The target is the tellurite resistance protein TehB from Pseudomonadota, a bacterial protein named for its link to tellurite resistance; the chain used here may be only one domain of it. The binder is a nanobody, a single antibody domain that usually meets its target through three loops, CDR1 to CDR3. Both are numbered sequentially along the chains shown, not by an antibody scheme.

Target sequence: MFLQAETIPGLIDNMQRCTKPGGYNLIVAAMNTEDYPCNVGFPFAFKNRELSGYYAGWEQLKYNEDVGELHRTDAQGNRIKLRFATLLARKPA
Starting binder sequence: EVQLVESGGGLVQAGGSLRLSCVASGIIDSNSLMAWYRQPPGNERDWVATIRNGKTTYADSVKGRFTVSRDNAKNTLYLQMNSLEPEDTATYYCWDFGAGIWGQGTLVTVSS

Predicted complex (target, then binder):
Amino acid sequence: MFLQAETIPGLIDNMQRCTKPGGYNLIVAAMNTEDYPCNVGFPFAFKNRELSGYYAGWEQLKYNEDVGELHRTDAQGNRIKLRFATLLARKPA
Amino acid sequence: EVQLVESGGGLVQAGGSLRLSCVASGIIDSNSLMAWYRQPPGNERDWVATIRNGKTTYADSVKGRFTVSRDNAKNTLYLQMNSLEPEDTATYYCWDFGAGIWGQGTLVTVSS
Repeated sequence: MFLQAETIPGLIDNMQRCTKPGGYNLIVAAMNTEDYPCNVGFPFAFKNRELSGYYAGWEQLKYNEDVGELHRTDAQGNRIKLRFATLLARKPA
Repeated sequence: EVQLVESGGGLVQAGGSLRLSCVASGIIDSNSLMAWYRQPPGNERDWVATIRNGKTTYADSVKGRFTVSRDNAKNTLYLQMNSLEPEDTATYYCWDFGAGIWGQGTLVTVSS
């Protein structure tokens, strides 16, 4: 099963619809940003602020786009770095 | 049932402007999250902008040049595109989270 970029809005919509008022969504996902381009072939990767934007109107208890490392290395043996969007949001009542 | 129809695309010179419309035919939640995406030739569909209740978020590549707005009386989502660049060439799609559907897309071609 492969996730295509055009299916991501539907996935987010379903997660939000299936959450009860006052419930939480927790998402950690790779990003493709200008300073840390995602060249590792992931089916999708969020842009800056994209994930936060999908949760407009929710109480965003945590949101960051911190740099992380993959287990993989490039051809020179350096760990591959990407930003990761981390969101903890609570659905309004 | 709901359908979304994008329009306003066309050929424009770099530096030019276009205004895209996305008209909903049917009942949609006026408070739903709506978004614009674009699919450049040979590439994946990519997020452009999001709006809910007047609150907007933009991809870095379009921030300051594109403006999203919504007219609930006309069930229409707009994308005003200014200072267009050849890299903005794509088919533009709208999405409504309340309805969970895509529009058919409208092609924008920006020539250098």

The site combined helical residues of the target, including Pro9, Ile12, Asp13, Glu50, Gly53 and Tyr54, with loop residues such as Lys47, Arg49 and Ala56. It therefore offered greasy and aromatic surface beside charged groups. In the starting design, the binder's CDR3 covered Pro9 and its neighbors, while CDR2 and the framework reached Arg49, Gly53 and Ala56. Every structure and outcome below was computed, a model's estimate of binding rather than a laboratory measurement. Each trial was compared with the template, the best design so far.

Trial 1 made the mutation R52W in CDR2. Our model suggested that R52W strongly hindered recognition of the target, so the template stayed as it was. The binder's Arg52 had packed against target Ala56 and used its side chain to hydrogen-bond that residue's backbone. No reliable placement emerged for Trp52. A likely reason is that tryptophan, bulky and uncharged, could not replace arginine's polar role.

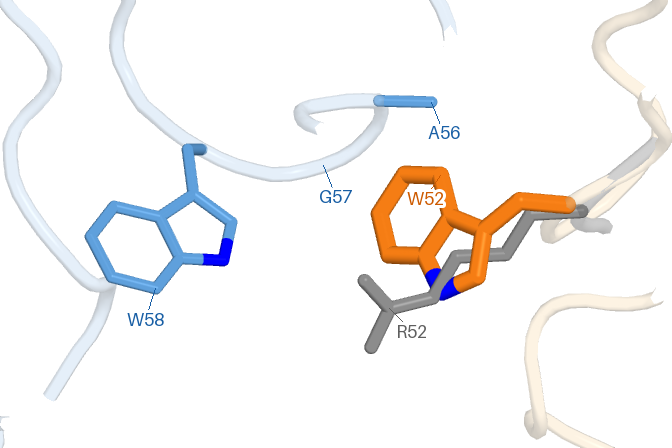
R52W near target residues Ala56, Gly57 and Trp58, laid onto the earlier pose, with the old side chain gray, the new one orange and the target blue. Only one of the repeated predictions is pictured each time, with dashes for its possible hydrogen bonds; a bond that most other predictions lack is treated as absent in the text.

Trial 2 paired L33Y in CDR1 with W95Y in CDR3. Against the target, L33Y + W95Y made for a much worse predicted binder, and the template was kept. Leu33 had packed on target Tyr54, and Trp95 on target Pro9 and Gly10. Neither tyrosine could be placed with confidence. The added polar hydroxyls may have suited these greasy contacts poorly, but the pair cannot be separated.

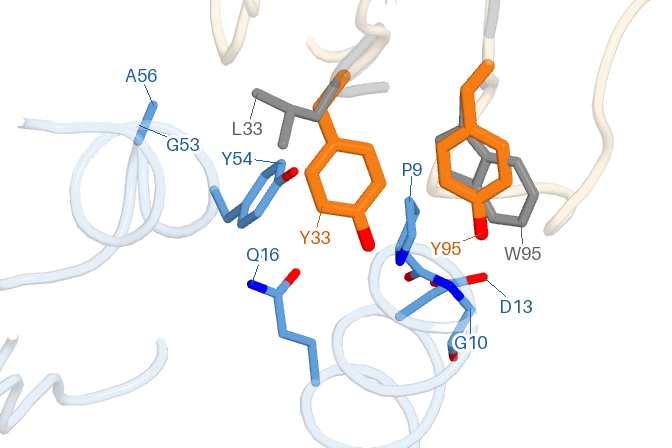
L33Y and W95Y, laid onto the earlier pose, near target residues including Pro9, Gly10 and Tyr54.

Trial 3 made the mutation G98A in CDR3. With G98A, the binder appeared in the model to bind the target less tightly, a plain loss that left the template unchanged. Gly98 had made a hydrogen bond from its own backbone to target Arg17. Ala98 kept only faint contact with target Asp13 and Arg17. Even one added methyl group may have disturbed this backbone contact.

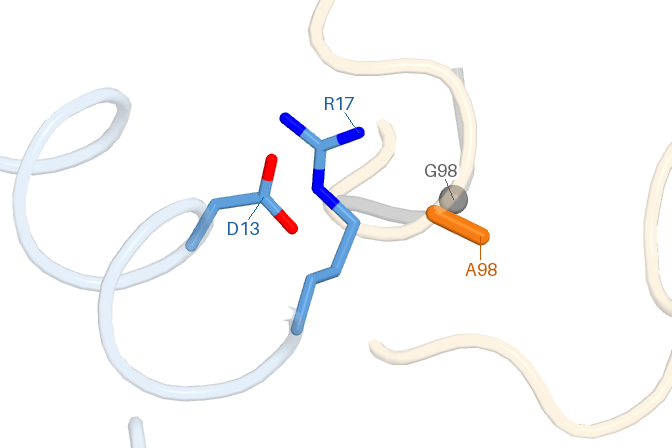
G98A beside target residues Asp13 and Arg17.

Trial 4 made the mutation F97W in CDR3. Taken alone, the F97W variant was predicted to bind the target far less tightly than the template, which therefore stood. Phe97 had packed on target Pro9, Ile12, Asp13 and Tyr54, and its backbone had hydrogen-bonded to target Arg17. The model gave no trustworthy position for Trp97. The larger ring system was perhaps too big for the space phenylalanine had filled.

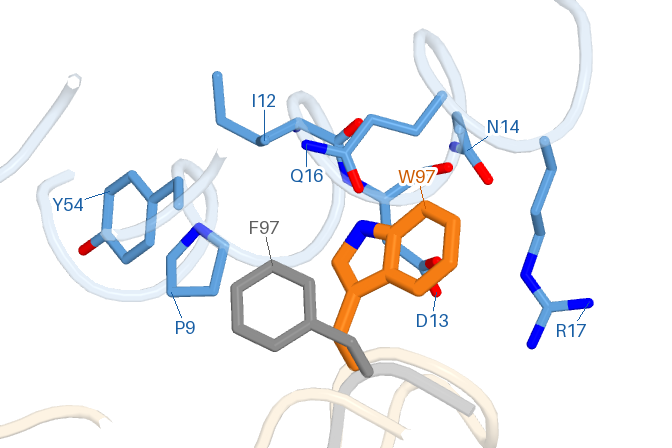
F97W, laid onto the earlier pose, near target residues including Pro9, Ile12, Asp13 and Tyr54.

Trial 5 joined F97V to G100R, both in CDR3. Set against the template, F97V + G100R was predicted to underperform by a wide margin and was dropped. Phe97 had the broad contacts just described, whereas Gly100 had only grazed target Asp13 and Arg17. The variant's contacts could not be read reliably. Valine offered less surface than phenylalanine, and Arg100 brought positive charge near target Arg17; either could have contributed.

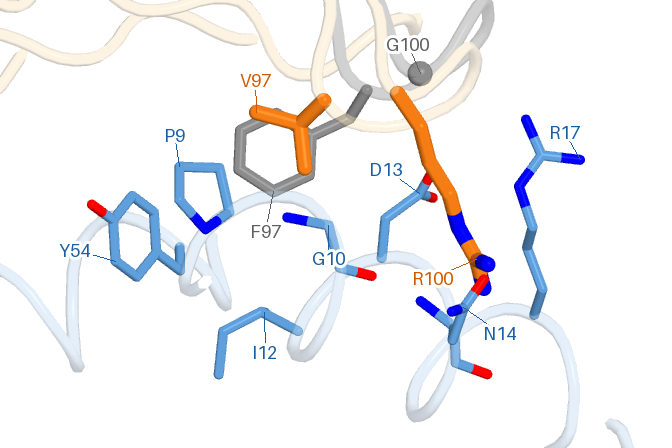
F97V and G100R, laid onto the earlier pose, near target residues including Pro9, Asp13, Arg17 and Tyr54.

Trial 6 joined F97H to G98S, neighbors in CDR3. The F97H + G98S change seemed, in the model's estimate, to hurt badly, and the template carried on. Both original residues had made backbone hydrogen bonds to target Arg17, and Phe97 had also packed on the target's greasy patch. Neither replacement settled into a dependable position. Histidine's more polar ring was probably a poorer match for that patch, though Ser98 may have added to the loss.

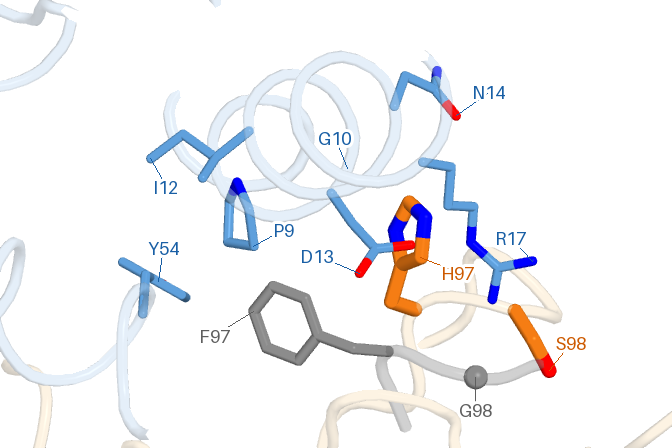
F97H and G98S near target residues including Pro9, Ile12, Arg17 and Tyr54.

Trial 7 made the mutation F97Y, which adds a single hydroxyl to the ring. Our model suggested that F97Y strongly hindered recognition of the target, and the template remained in place. Phe97's packing on target Pro9, Ile12, Asp13 and Tyr54 could not be confirmed for Tyr97. Since the two side chains are so alike, the added polarity was the likeliest culprit.

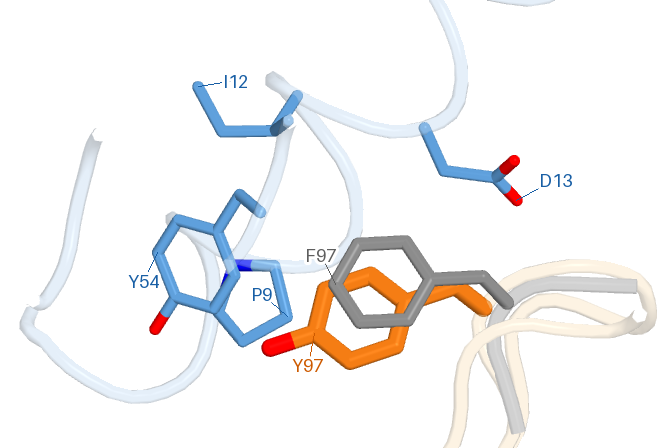
F97Y, laid onto the earlier pose, near target residues Pro9, Ile12, Asp13 and Tyr54.

Trial 8 combined three CDR3 mutations, W95M + F97R + G98R. Against the target, they made for a much worse predicted binder, so none was carried forward. Trp95 and Phe97 had supplied aromatic packing on and around target Pro9, and Gly98 a backbone hydrogen bond to target Arg17. None of the new side chains had a reliable pose. Two added arginines probably faced repulsion from target Arg17, but the trial could not apportion the blame.

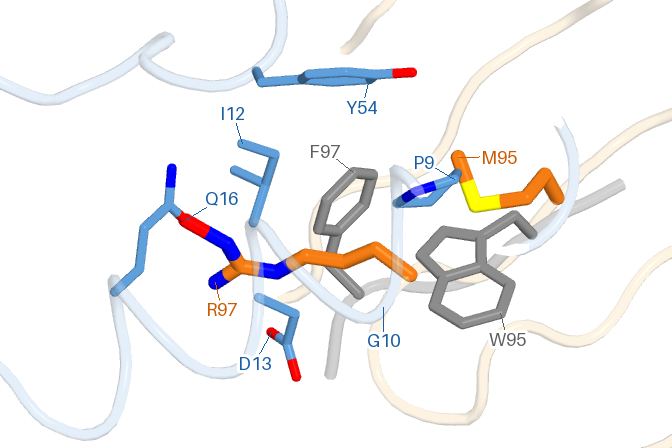
W95M and F97R near target residues including Pro9, Gly10, Ile12, Asp13 and Tyr54.

Trial 9 combined T50Q in CDR2 with F97K and G100N in CDR3. With T50Q + F97K + G100N, the binder appeared in the model to bind the target far less tightly, and the template was retained. Thr50 had brushed target Gly53 and Tyr54, Gly100 had made only slight contact, and Phe97 had packed broadly. No new contact could be trusted. Replacing an aromatic ring with charged lysine was a plausible cause, though not an isolated one.

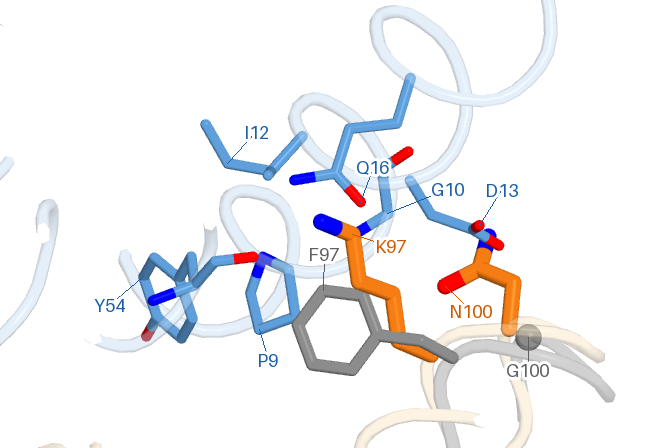
F97K and G100N, laid onto the earlier pose, near target residues including Pro9, Ile12, Asp13 and Tyr54.

Trial 10 made the mutation N31D in CDR1. Taken alone, the N31D variant was predicted to bind the target about as tightly as the template, which was not replaced. Neither Asn31 nor Asp31 held a steady contact with the target. The new negative charge therefore probably had little to act on.

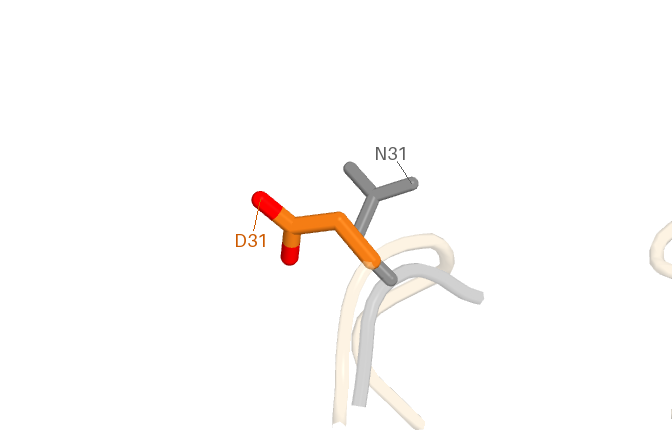
N31D, with no target residue close enough to be drawn.

Trial 11 joined G98E to G100K in CDR3. Set against the template, G98E + G100K was predicted to underperform heavily, and neither mutation was kept. Gly98 had given its backbone hydrogen bond to target Arg17, while Gly100 had sat lightly near target Asp13 and Arg17. Neither new side chain could be placed securely. Glu98 might have been expected to attract Arg17, so charge alone did not explain the result; the bulk added at two glycines may have mattered.

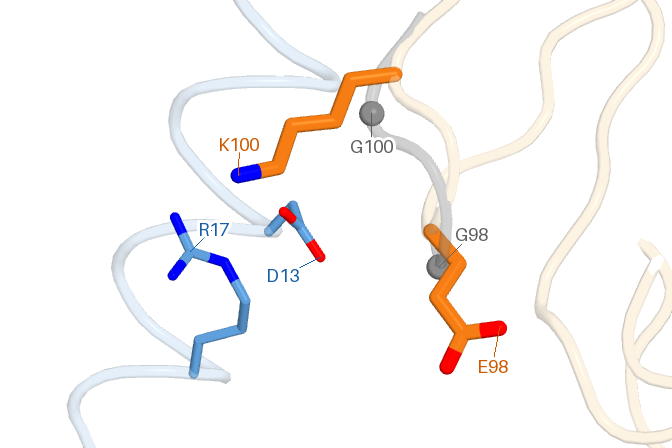
G98E and G100K near target residues Asp13 and Arg17.

Trial 12 combined T50A and T57V in CDR2 with A99L in CDR3. The T50A + T57V + A99L change seemed, by the model's estimate, to help greatly, and all three mutations entered the template. Ala50 now packed on target Gly53, and Val57 on target Ser52, Gly53 and Ala56, where Thr57 had packed on Arg49 and Gly53. Leu99 had no steady contact. Elsewhere in the binder, Tyr37 gave up its packing on Pro9 and Tyr54 but hydrogen-bonded to target Glu50, and Glu44 formed a salt bridge with target Lys47. Small, nonpolar CDR2 side chains probably suited this surface, though no single mutation could claim the gain.

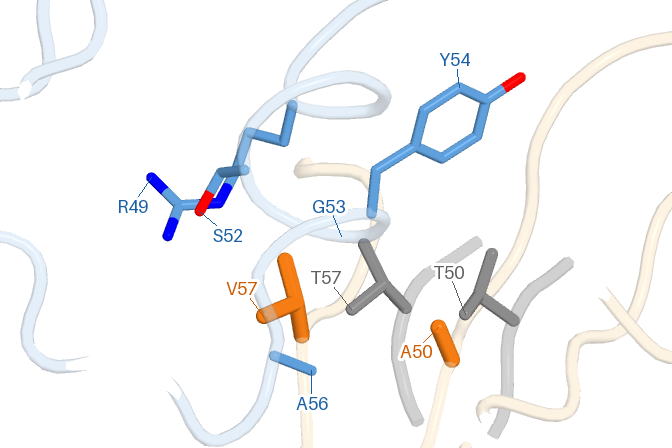
T50A and T57V near target residues Arg49, Ser52, Gly53, Tyr54 and Ala56.

Trial 13 made the mutation G98R in the updated template. Our model suggested that G98R did not noticeably affect recognition of the target, so Gly98 stayed. Gly98 now only skimmed target Asp13. Arg98 packed on target Arg17 but set two positive charges close together, so the added contact and the repulsion may have canceled out.

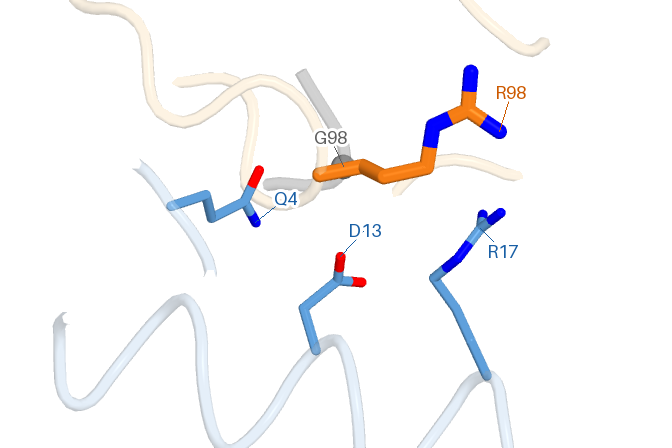
G98R near target residues Gln4, Asp13 and Arg17.

Trial 14 made the mutation G100Q in CDR3. Against the target, G100Q made for a better predicted binder, and Gln100 joined the template. Gly100 had held no steady contact at this stage, whereas Gln100 packed on target Pro9. A longer, uncharged side chain probably added useful surface there.

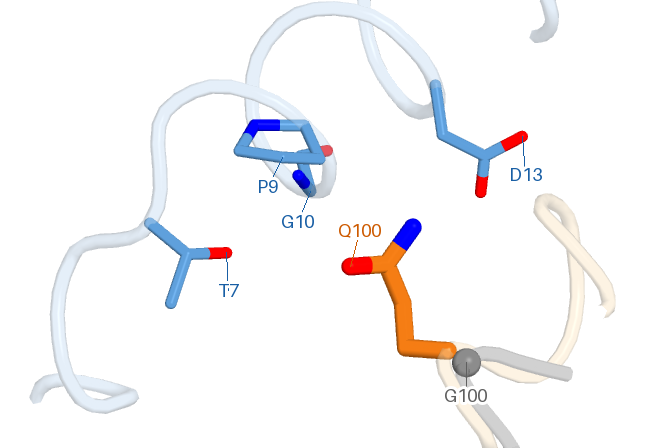
G100Q near target residues Thr7, Pro9, Gly10 and Asp13.

Trial 15 combined L33F in CDR1, A59L in CDR2 and F97Y in CDR3. With L33F + A59L + F97Y, the binder appeared in the model to bind the target far less tightly, and the template was left alone. Leu33 had packed on target Tyr54, Ala59 had just touched target Asn48, and Phe97 had packed on Pro9, Ile12, Asp13, Gln16 and Tyr54. The replacements had no dependable pose. F97Y had also failed by itself in the earlier template, so its polar hydroxyl was again a plausible contributor.

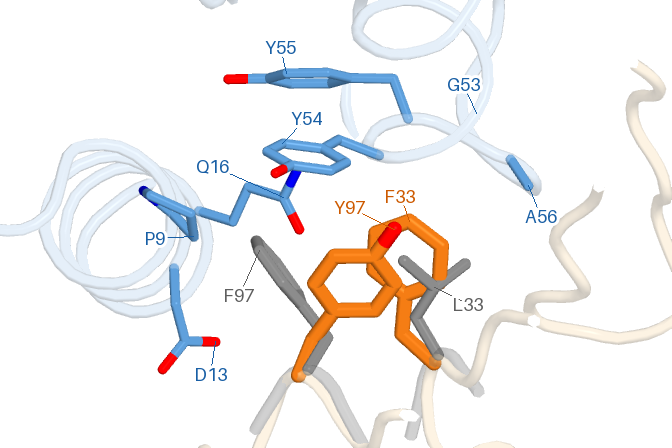
L33F and F97Y, laid onto the earlier pose, near target residues including Pro9, Asp13, Gly53 and Tyr54.

Trial 16 paired L33V in CDR1 with F97M in CDR3. Together, the L33V + F97M variant was predicted to bind the target more tightly than the template, and both mutations were carried forward. Val33 kept Leu33's packing on target Tyr54. Met97 kept contact with Ile12, Asp13 and Tyr54 but lost Pro9 and Gln16. Both new side chains stayed nonpolar, which fits the site, yet the contacts listed did not explain the gain.

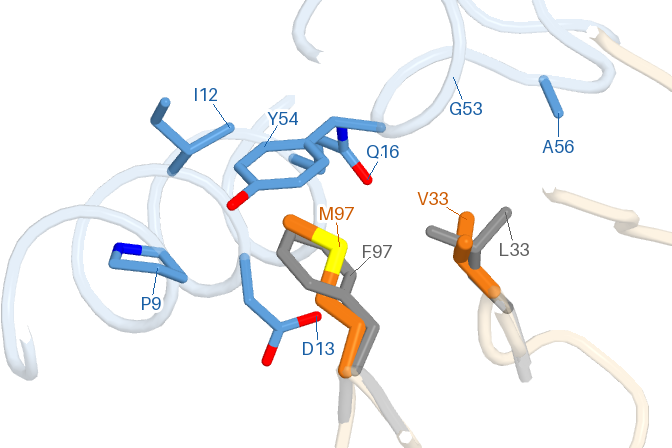
L33V and F97M near target residues including Pro9, Ile12, Asp13 and Tyr54.

Trial 17 combined K55I and A59D in CDR2 with Q100T in CDR3. Set against the template, K55I + A59D + Q100T was predicted to underperform plainly, and all three were set aside. Ile55 still packed on target Gly57, as Lys55 had, and Asp59 touched Asn48 and Arg49 as lightly as Ala59. Gln100, however, had packed on target Pro9 and Gly10 and hydrogen-bonded through its side chain to Gly10's backbone; Thr100 only grazed them. The binder's Asp60 also lost its contacts with Asn48, while Asp46 regained a salt bridge with Lys47. The shorter threonine probably reached less well, but the three effects were not separated.

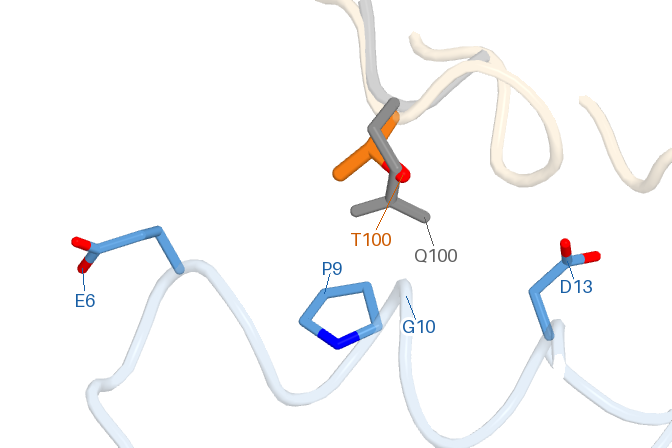
Q100T near target residues Glu6, Pro9, Gly10 and Asp13.

The best design was therefore the template from trial 16, carrying L33V, T50A, T57V, F97M, A99L and G100Q. It was predicted to bind far better than the starting design.

Final binder sequence: EVQLVESGGGLVQAGGSLRLSCVASGIIDSNSVMAWYRQPPGNERDWVAAIRNGKTVYADSVKGRFTVSRDNAKNTLYLQMNSLEPEDTATYYCWDMGLQIWGQGTLVTVSS

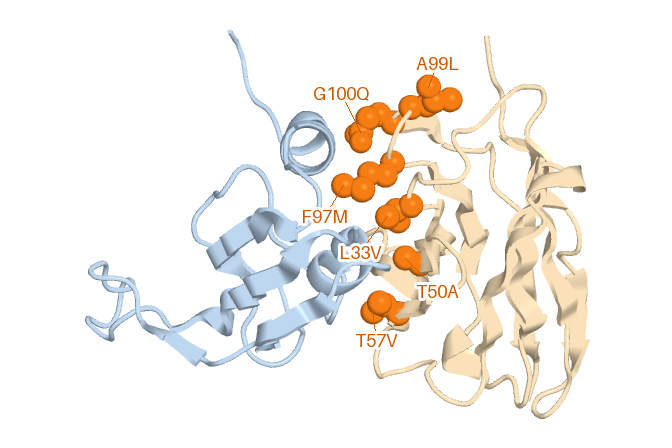
The whole final complex, with the target pale blue, the binder pale orange and the side chains that differ from the start shown as orange spheres.

What does this target want from a binder? The predictions favor a nonpolar side chain at position 97, against target Ile12, Asp13 and Tyr54. Phenylalanine served well, and methionine did so alongside L33V. Tryptophan and tyrosine failed alone, while valine, histidine, arginine and lysine failed only in company, so the case against those four is weaker. Position 33 favors leucine or valine against Tyr54; tyrosine and phenylalanine appeared only in losing combinations. Trp95 is best kept for its packing near Pro9, though its replacements were never tested alone.

In CDR2, Ala50 and Val57 suit the surface around Gly53, with their separate shares unknown. Arg52 is worth keeping, for its contacts with Ala56 and, in the final model, a hydrogen bond to Gln16. At position 100, a long, uncharged glutamine is favored for reaching Pro9 and Gly10. Glycine remains the safe choice at 98: alanine cost binding in the starting design, and arginine gained nothing later. In the framework, Glu44 facing Lys47 and Asp60 facing Arg49 offer matched charges worth preserving, although neither was mutated. Above all, avoid putting polar or charged groups into the greasy contact at position 97, and be wary of changing several contact residues at once.